User: The target is a fimbrial assembly protein from Pseudomonas, possibly just one domain of it. Where does this nanobody sit on it?

Target: MIKHCAAVALTVMTVLTGSLTWAAREEHTFEVSVAIPTLAFYVIPAESDWIHRPQRLNWNLSNSTLSSVRKNFDVRHDTSAIEARLEAAPFLSNGTPGDDIALRVSFNGVELSPDIAPRQVLSAQDAAVGKRVMLQIEPVKPDGGYRPGDYSGNVLLLFSARAPGE

Starting nanobody: QVQLQESGGGLVQPGGSLRLSCAASGSVSDIDGMGWYRQVPGKERELVATILSDIMMVFADSARGRFTISRGNAKNTVYLQMNNLKPEDTAVYYCWSLDLSPGFRQTWGQGTQVTVSS

Predicted complex (target, then binder):
């Protein structure tokens, strides 16, 4: 659920033209705000409207494929590289053994795994400046193709900082 | 507005364990993430562990493998299980909450002292 969306107040600069739009006759005010994080280390979504909702992958009827999820994150650490791993191997299940759809998860172009040794996803140099990077969750087509059903699953990411000089 | 109340700090010997708890009250539906920071006197407050919704956890290198973070059933409580504690873990531990909408807003607890000494 999106909390405290920018309040939509109907105020706009009145624009009047001889042929014009409804916007010229209404005042629209959109509250616009941004908070720049002041924390030494953060990994936060660039847009927060999706984080509390199940993410849907779309079935493409024309080529029998399943879409991916792409979400941007703002990432920063004052002094350290940032590493990531998965808590567990992610998949979608329809409840039928053997129908599972494995998921490939990449962060900043780095494919993540549940291995205890995390992978570096952002260098210390880039992390110190801060960077907007992409989380991508892609289905892996099962042998024999996708089977019908209602699928769901969870992805849990674990981030950590790498100690300086490592 | 959110208020945070910590509990569970104290004195423990090296190698011991503590479990910190933090309960949020007030505008708790606005909370997107919760977690823990710590501060040693003379140093800046540093991240220990945070959890954002059900999809993401962030850990400091020093906490990795020894600390776990979890949320309570109502999602307005966060726990930090600290195992194999070391003297360098001695600090004031602050509960932290994050509200991403609209924009970025954070709230801090008053802190709870954790002291690890023999």
């Amino acid at each position: 659920m999106i909390k405290h969306c920018a309040a939509v107040a109907l105020t706009v600069m009145t624009v009047l033209t001889g042929s014009l739009t409804w916007a010229a006759r209404e005042e629209h005010t959109f509250e616009v705000s941004v908070a720049i994080p002041t924390l030494a280390f953060y990994v936060i979504p660039a847009e927060s409207d999706w984080i509390h909702r199940p993410q849907r992958l779309n079935w493409n009827l024309s080529n029998s494929t399943l879409s991916s999820v792409r979400k941007n994150f703002d990432v920063r650490h004052d002094t350290s590289a940032i590493e990531a791993r998965l808590e567990a191997a992610p998949f979608l299940s329809n409840g039928t053994p053997g129908d599972d759809i494995a998921l490939r998860v990449s962060f900043n172009g780095v494919e993540l795994s549940p291995d205890i040794a995390p992978r570096q996803v952002l260098s210390a140099q880039d992390a110190a400046v801060g960077k907007r990077v992409m989380l991508q969750i892609e289905p892996v087509k099962p042998d024999g193709g996708y089977r019908p059903g209602d699928y769901s699953g969870n992805v849990l990411l674990l981030f950590s900082a790498r100690a300086p000089g490592e | 507005q959110v208020q945070l109340q910590e509990s569970g700090g104290g004195l423990v010997q090296p190698g011991g364990s503590l479990r910190l708890s933090c309960a949020a009250s007030g505008s708790v539906s606005d909370i997107d993430g919760m977690g823990w920071y710590r501060q040693v006197p003379g140093k800046e407050r540093e991240l220990v562990a945070t959890i954002l919704s059900d999809i993401m956890m962030v850990f400091a290198d020093s906490a990795r493998g020894r600390f776990t973070i979890s949320r309570g059933n109502a999602k307005n409580t966060v726990y930090l299980q600290m195992n194999n504690l070391k003297p360098e873990d001695t600090a004031v531990y602050y509960c932290w909450s994050l509200d991403l909408s609209p924009g970025f807003r954070q709230t801090w607890g008053q802190g709870t002292q954790v002291t690890v000494s023999s």

Expert: On a largely hydrophobic surface around target residues 41–45 and 155–162, numbering each chain sequentially. The binder's CDR2, at positions 55–59, forms backbone hydrogen bonds with target Leu157 and Phe159, like an extra strand. All structures and binding effects here are computed, not measured.

User: With the starting design as the reference, is isoleucine in place of the binder's Val28 beneficial?

Expert: No, it is predicted to be inconsequential. Neither side chain at this CDR1 position keeps steady contact with the target. Binder Leu100 gains a backbone hydrogen bond to target Ser48, without evident benefit.

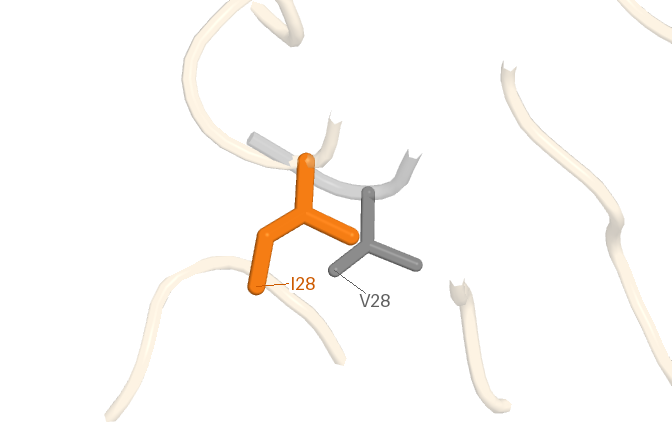
Isoleucine in place of Val28, with the old side chain gray, the new orange, and no target residues (blue elsewhere) near enough to draw. In every panel, a dashed line is a polar contact in that particular model; the text follows the consensus of the predictions, so the two can differ.

User: How does glutamine in place of Arg105 affect the favorability of binding?

Expert: It is essentially unaffected in the prediction. This CDR3 position has no lasting target contact either way, so its charge seems dispensable.

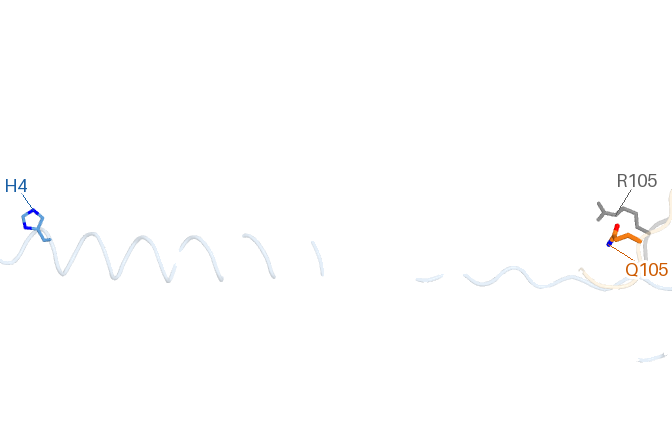
Glutamine in place of Arg105, with target His4.

User: Tryptophan in place of Met56, with threonine in place of Leu100: better, worse or a tie?

Expert: Far worse, as predicted, with no reliable pose. Met56 packs against target Val43, Phe73 and Phe159, and CDR3's Leu100 against Pro45 and Ser48. Tryptophan may be too bulky, or threonine too small and polar.

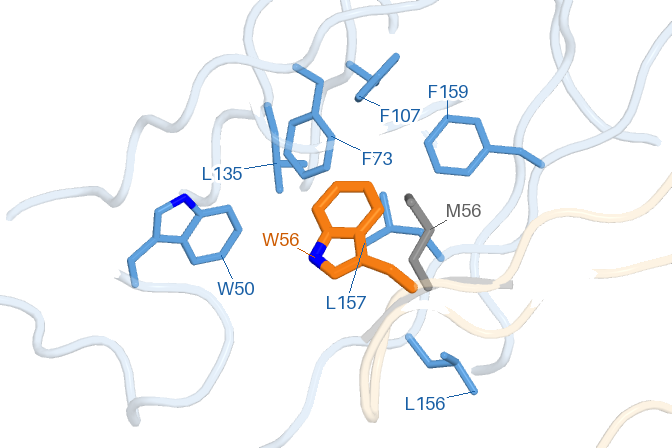
Tryptophan in place of Met56, overlaid on the earlier pose, with target Trp50, Phe73 and Phe159.

User: With leucine in place of Ile31 and isoleucine in place of Phe59, would the binder hold on more firmly?

Expert: No, less firmly, by prediction, and its placement becomes uncertain. CDR1's Ile31 only grazes target His52, while Phe59 bonds to target Phe159 through its backbone. Isoleucine could keep that bond, so the contacts leave the loss unexplained.

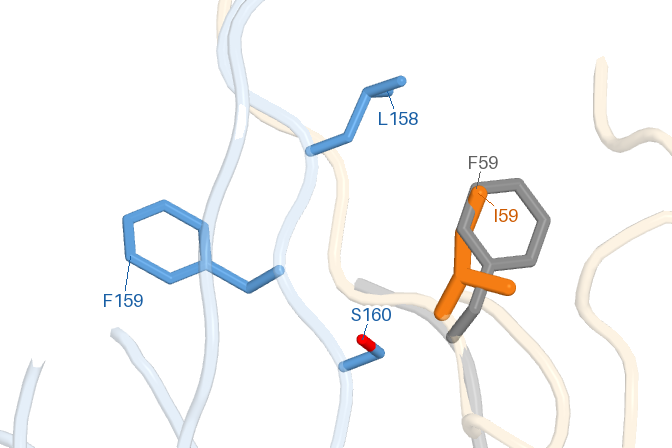
Isoleucine in place of Phe59, overlaid on the earlier pose, with target Leu158, Phe159 and Ser160.

User: Is binding impaired by tyrosine in place of Asp99?

Expert: No, predicted binding is preserved. Neither the acid nor the ring finds a steady target partner from this CDR3 position.

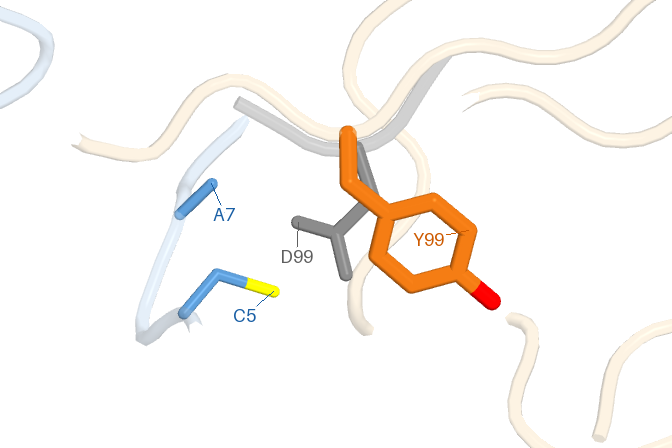
Tyrosine in place of Asp99, the old binder overlaid on the new pose, with target Cys5 and Ala7.

User: Does aspartate in place of Val58 make a stronger binder than the reference, or a weaker one?

Expert: A much weaker one is predicted, without a dependable pose. Val58 nestles among target Phe41, Val43 and Phe159, where burying a charge is probably costly.

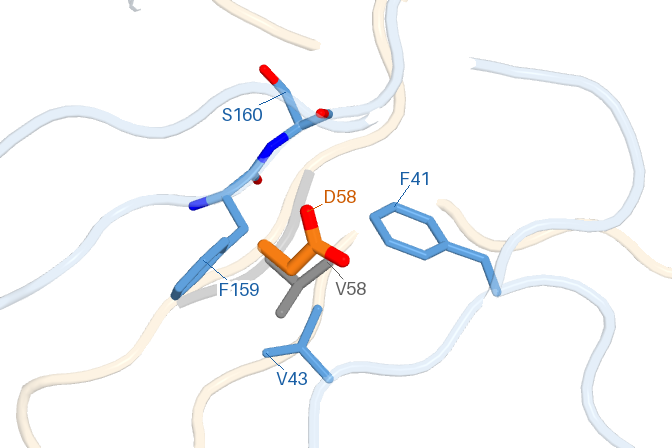
Aspartate in place of Val58, overlaid on the earlier pose, with target Phe41, Val43 and Phe159.

User: Is isoleucine in place of Met56, with histidine in place of Pro102, beneficial?

Expert: Yes, the predicted benefit is large, and this variant becomes the reference. Ile56 keeps methionine's partners and adds target Leu157. Binder Phe59 gains packing on target Leu158, while binder Ile55 loses Trp50. Isoleucine suits strands and position 102 in CDR3 makes no steady contact, so Ile56 is the likelier cause, though it is not isolated.

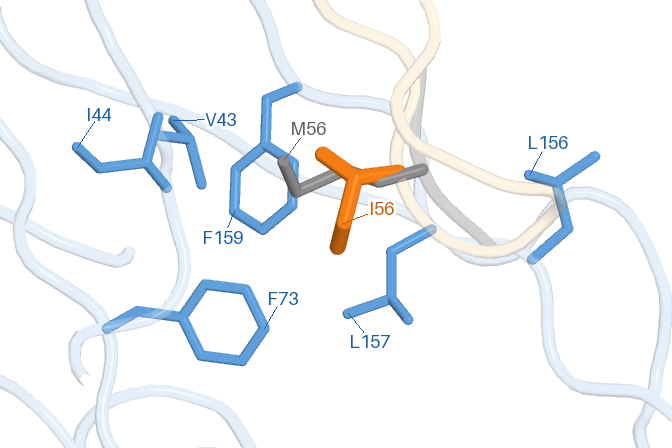
Isoleucine in place of Met56, with target Val43, Phe73, Leu157 and Phe159.

User: What does leucine in place of Val58 do to the favorability of binding?

Expert: It goes up in the prediction, making this the new reference. Leucine retains target Phe41, Val43 and Phe159 and also reaches Tyr42, apparently filling the space better. Binder Ser53 also gains a hydrogen bond to target His52.

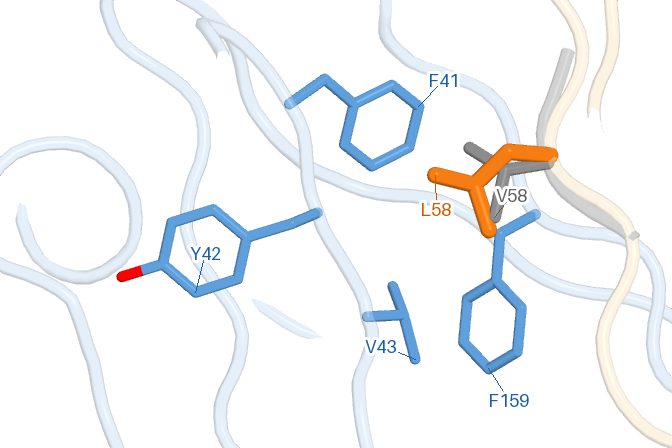
Leucine in place of Val58, with target Phe41, Tyr42, Val43 and Phe159.

User: How would you tag glycine in place of Ser53, with threonine in place of Ile56?

Expert: Far worse, with no trustworthy pose predicted. Glycine removes the CDR2 side chain that meets target Ile51 and His52, while threonine brings a hydroxyl among hydrophobic Val43, Phe73, Leu157 and Phe159. Either could matter.

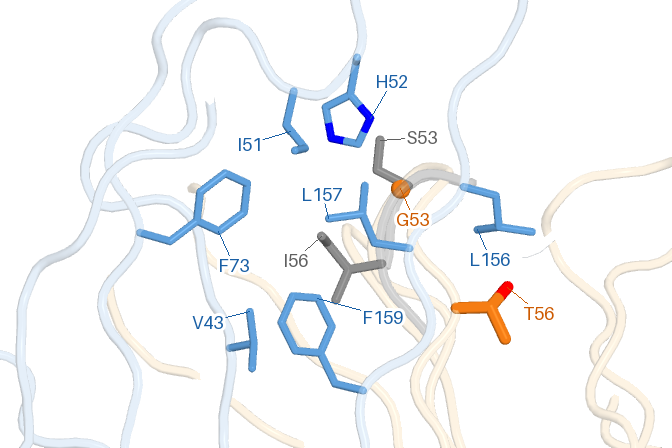
Glycine in place of Ser53 and threonine in place of Ile56, overlaid on the earlier pose, with target Ile51, His52 and Phe73.

User: Would threonine in place of Asp54, with tryptophan in place of Phe59, give a firmer hold?

Expert: No, a far looser one is expected, and the pose is unsettled. CDR2's Asp54 just brushes target Val155 and Leu156, whereas Phe59 rests on Leu158. The larger ring might disturb the strand pairing, but Thr54 could also contribute.

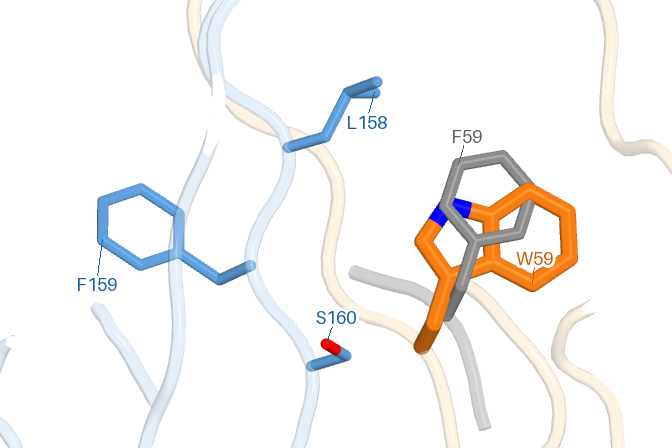
Tryptophan in place of Phe59, with target Leu158, Phe159 and Ser160.

User: Does tyrosine in place of Leu58 impair binding?

Expert: Yes, predicted binding is severely impaired, with no convincing pose. Leucine's pocket between target Phe41, Tyr42, Val43 and Phe159 may not accommodate the ring or its hydroxyl.

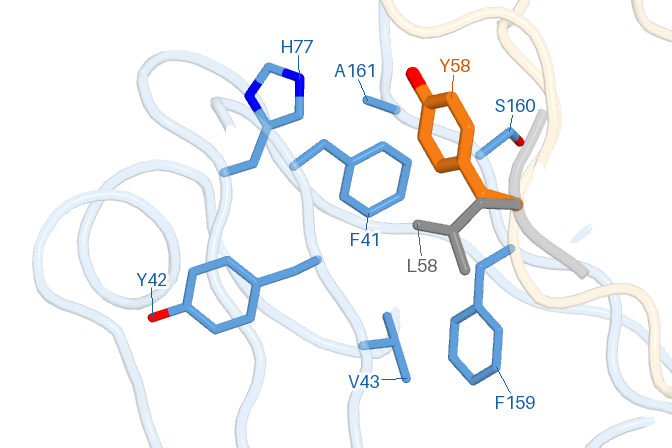
Tyrosine in place of Leu58, overlaid on the earlier pose, with target Phe41, Val43 and Phe159.

User: Is the variant with isoleucine in place of Met57 stronger or weaker?

Expert: Neither; it is predicted to bind about equivalently, so Met57 stays. Both pack on target Leu156 and Leu158 and keep the backbone bonds to Leu157 and Phe159.

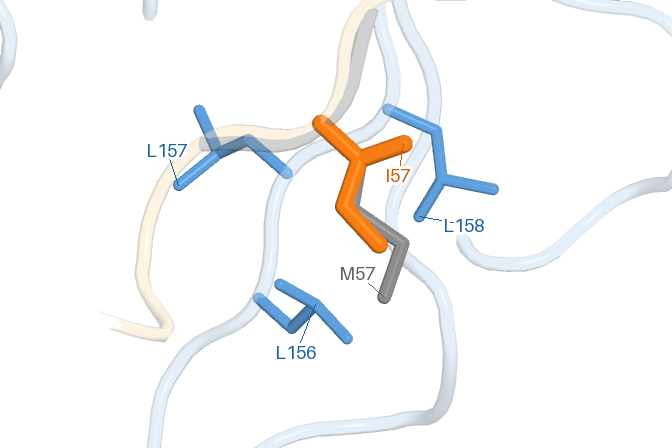
Isoleucine in place of Met57, with target Leu156, Leu157 and Leu158.

User: Can phenylalanine in place of Leu58 be regarded as beneficial?

Expert: No, it is predicted to be highly detrimental, leaving no reliable pose. It lacks tyrosine's hydroxyl, so ring size or shape is probably what this pocket rejects.

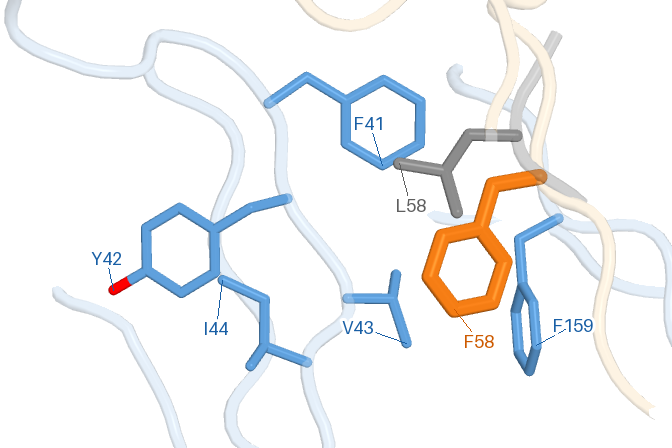
Phenylalanine in place of Leu58, with target Phe41, Tyr42, Val43 and Phe159.

User: How is favorability affected by arginine in place of Leu52, with valine in place of Leu100?

Expert: It falls sharply in the prediction, and the pose is uncertain. CDR2's Leu52 and CDR3's Leu100 both lean on target Pro45. Arginine brings charge to that nonpolar spot and valine has less reach; their effects cannot be separated.

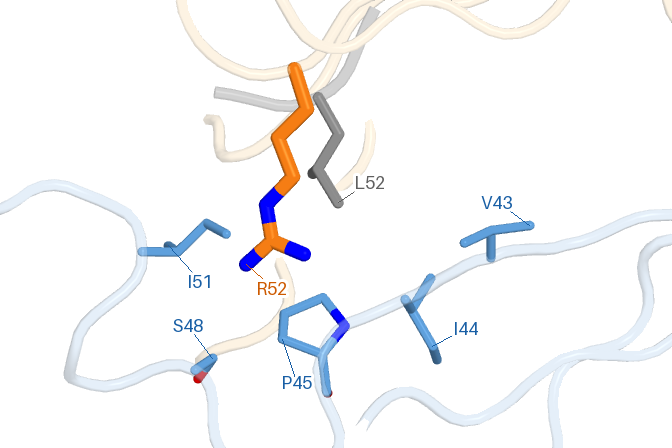
Arginine in place of Leu52, overlaid on the earlier pose, with target Ile44, Pro45 and Ile51.

User: Better, worse or a tie for lysine in place of Ile31?

Expert: Worse, according to the prediction. Lysine packs against target His52, which isoleucine hardly reaches, so added contact is no guarantee of improvement. The contacts do not explain the decline.

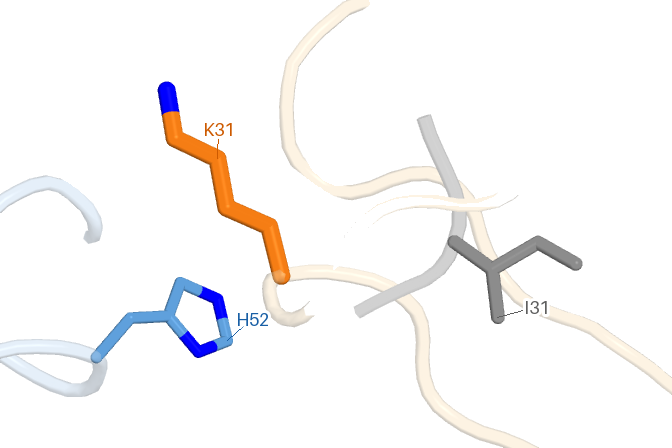
Lysine in place of Ile31, the old binder overlaid on the new pose, with target His52.

User: Would the binder hold more firmly with leucine in place of Ile55?

Expert: Yes, more firmly, as modelled, and this becomes the reference. The backbone bond to target Leu157 remains, while packing shifts from Ile51 to Trp50 and Val155. Leucine's shape seems to suit that hydrophobic patch, even though binder Ser53 loses its bond to target His52.

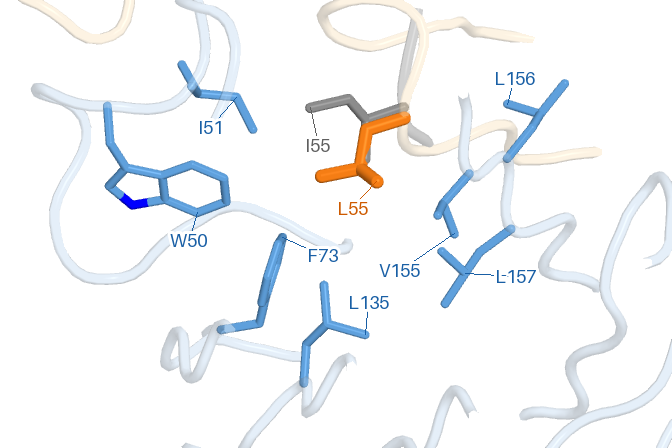
Leucine in place of Ile55, with target Trp50, Ile51, Val155 and Leu157.

User: Is binding impaired by phenylalanine in place of Leu52, with glycine in place of Asp54?

Expert: Yes, greatly, in the prediction. Phe52 packs on target Ile44, where leucine lightly touches Val43, Ile44, Pro45 and Ile51. Gly54, like aspartate, skims Val155 and Leu156. Crowding by the ring or a floppier CDR2 is plausible, but the contacts establish neither.

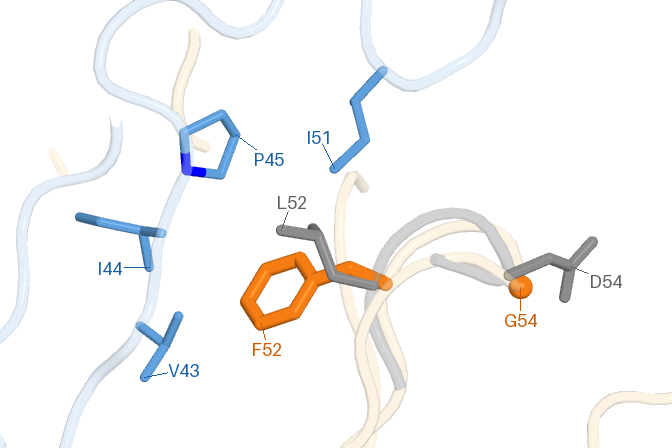
Phenylalanine in place of Leu52 and glycine in place of Asp54, with target Val43, Ile44, Pro45 and Ile51.

User: Does glutamate in place of Gly33, with glycine in place of Ser53, give a stronger or weaker binder?

Expert: A stronger one is predicted, and it becomes the reference. CDR1's Glu33 grazes target Ile44, which glycine does not, and Gly53 gives up serine's packing on Ile51. Binder Leu52 gains packing on target Pro45, and Leu55 on Ile51 and Leu157, while binder Gln106 loses Leu39. CDR2 may settle better, though neither mutation can be credited alone. Gly53's tolerance here points to Thr56 in the earlier pairing.

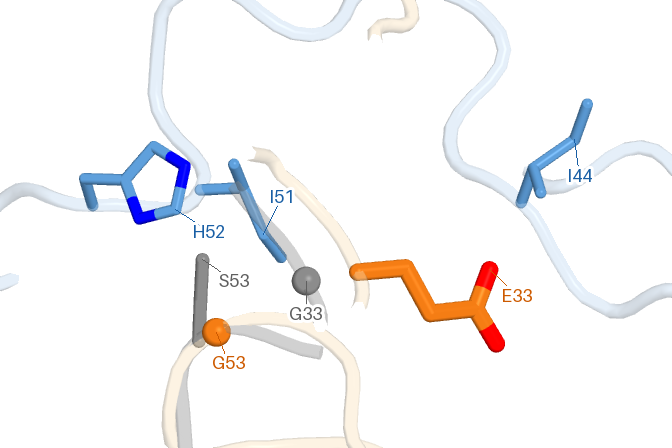
Glutamate in place of Gly33 and glycine in place of Ser53, with target Ile44, Ile51 and His52.

User: Which design is best overall?

Expert: That last variant, predicted to bind far better than the start, with a confidently modelled interface. It carries Glu33, Gly53, Leu55, Ile56, Leu58 and His102.

Final nanobody: QVQLQESGGGLVQPGGSLRLSCAASGSVSDIDEMGWYRQVPGKERELVATILGDLIMLFADSARGRFTISRGNAKNTVYLQMNNLKPEDTAVYYCWSLDLSHGFRQTWGQGTQVTVSS

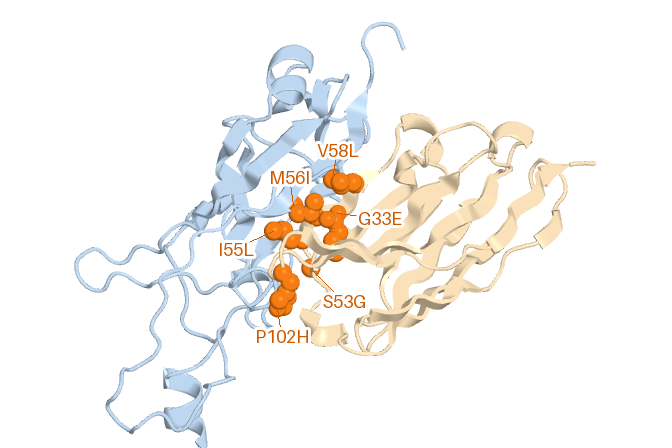
The final complex, target pale blue and binder pale orange, with side chains that differ from the start as orange spheres.

User: What does this target want from a binder?

Expert: The predictions favor a CDR2 strand paired with target Leu157 and Phe159 and lined with medium-sized aliphatic side chains. That means leucine at binder position 55 against target Trp50 and Val155, probably isoleucine at 56 against Val43 and Phe73, methionine or isoleucine at 57 over Leu156 and Leu158, and leucine at 58 beside Phe41 and Phe159.

They also favor keeping binder Leu52 and Leu100 near target Pro45, along with Asp54 and Phe59, although these are changed only in pairs. Positions 28, 99 and 105 appear tolerant. Avoid aspartate or aromatic rings at 58 and lysine at 31, and be wary of bulky or polar replacements at 52 and 56.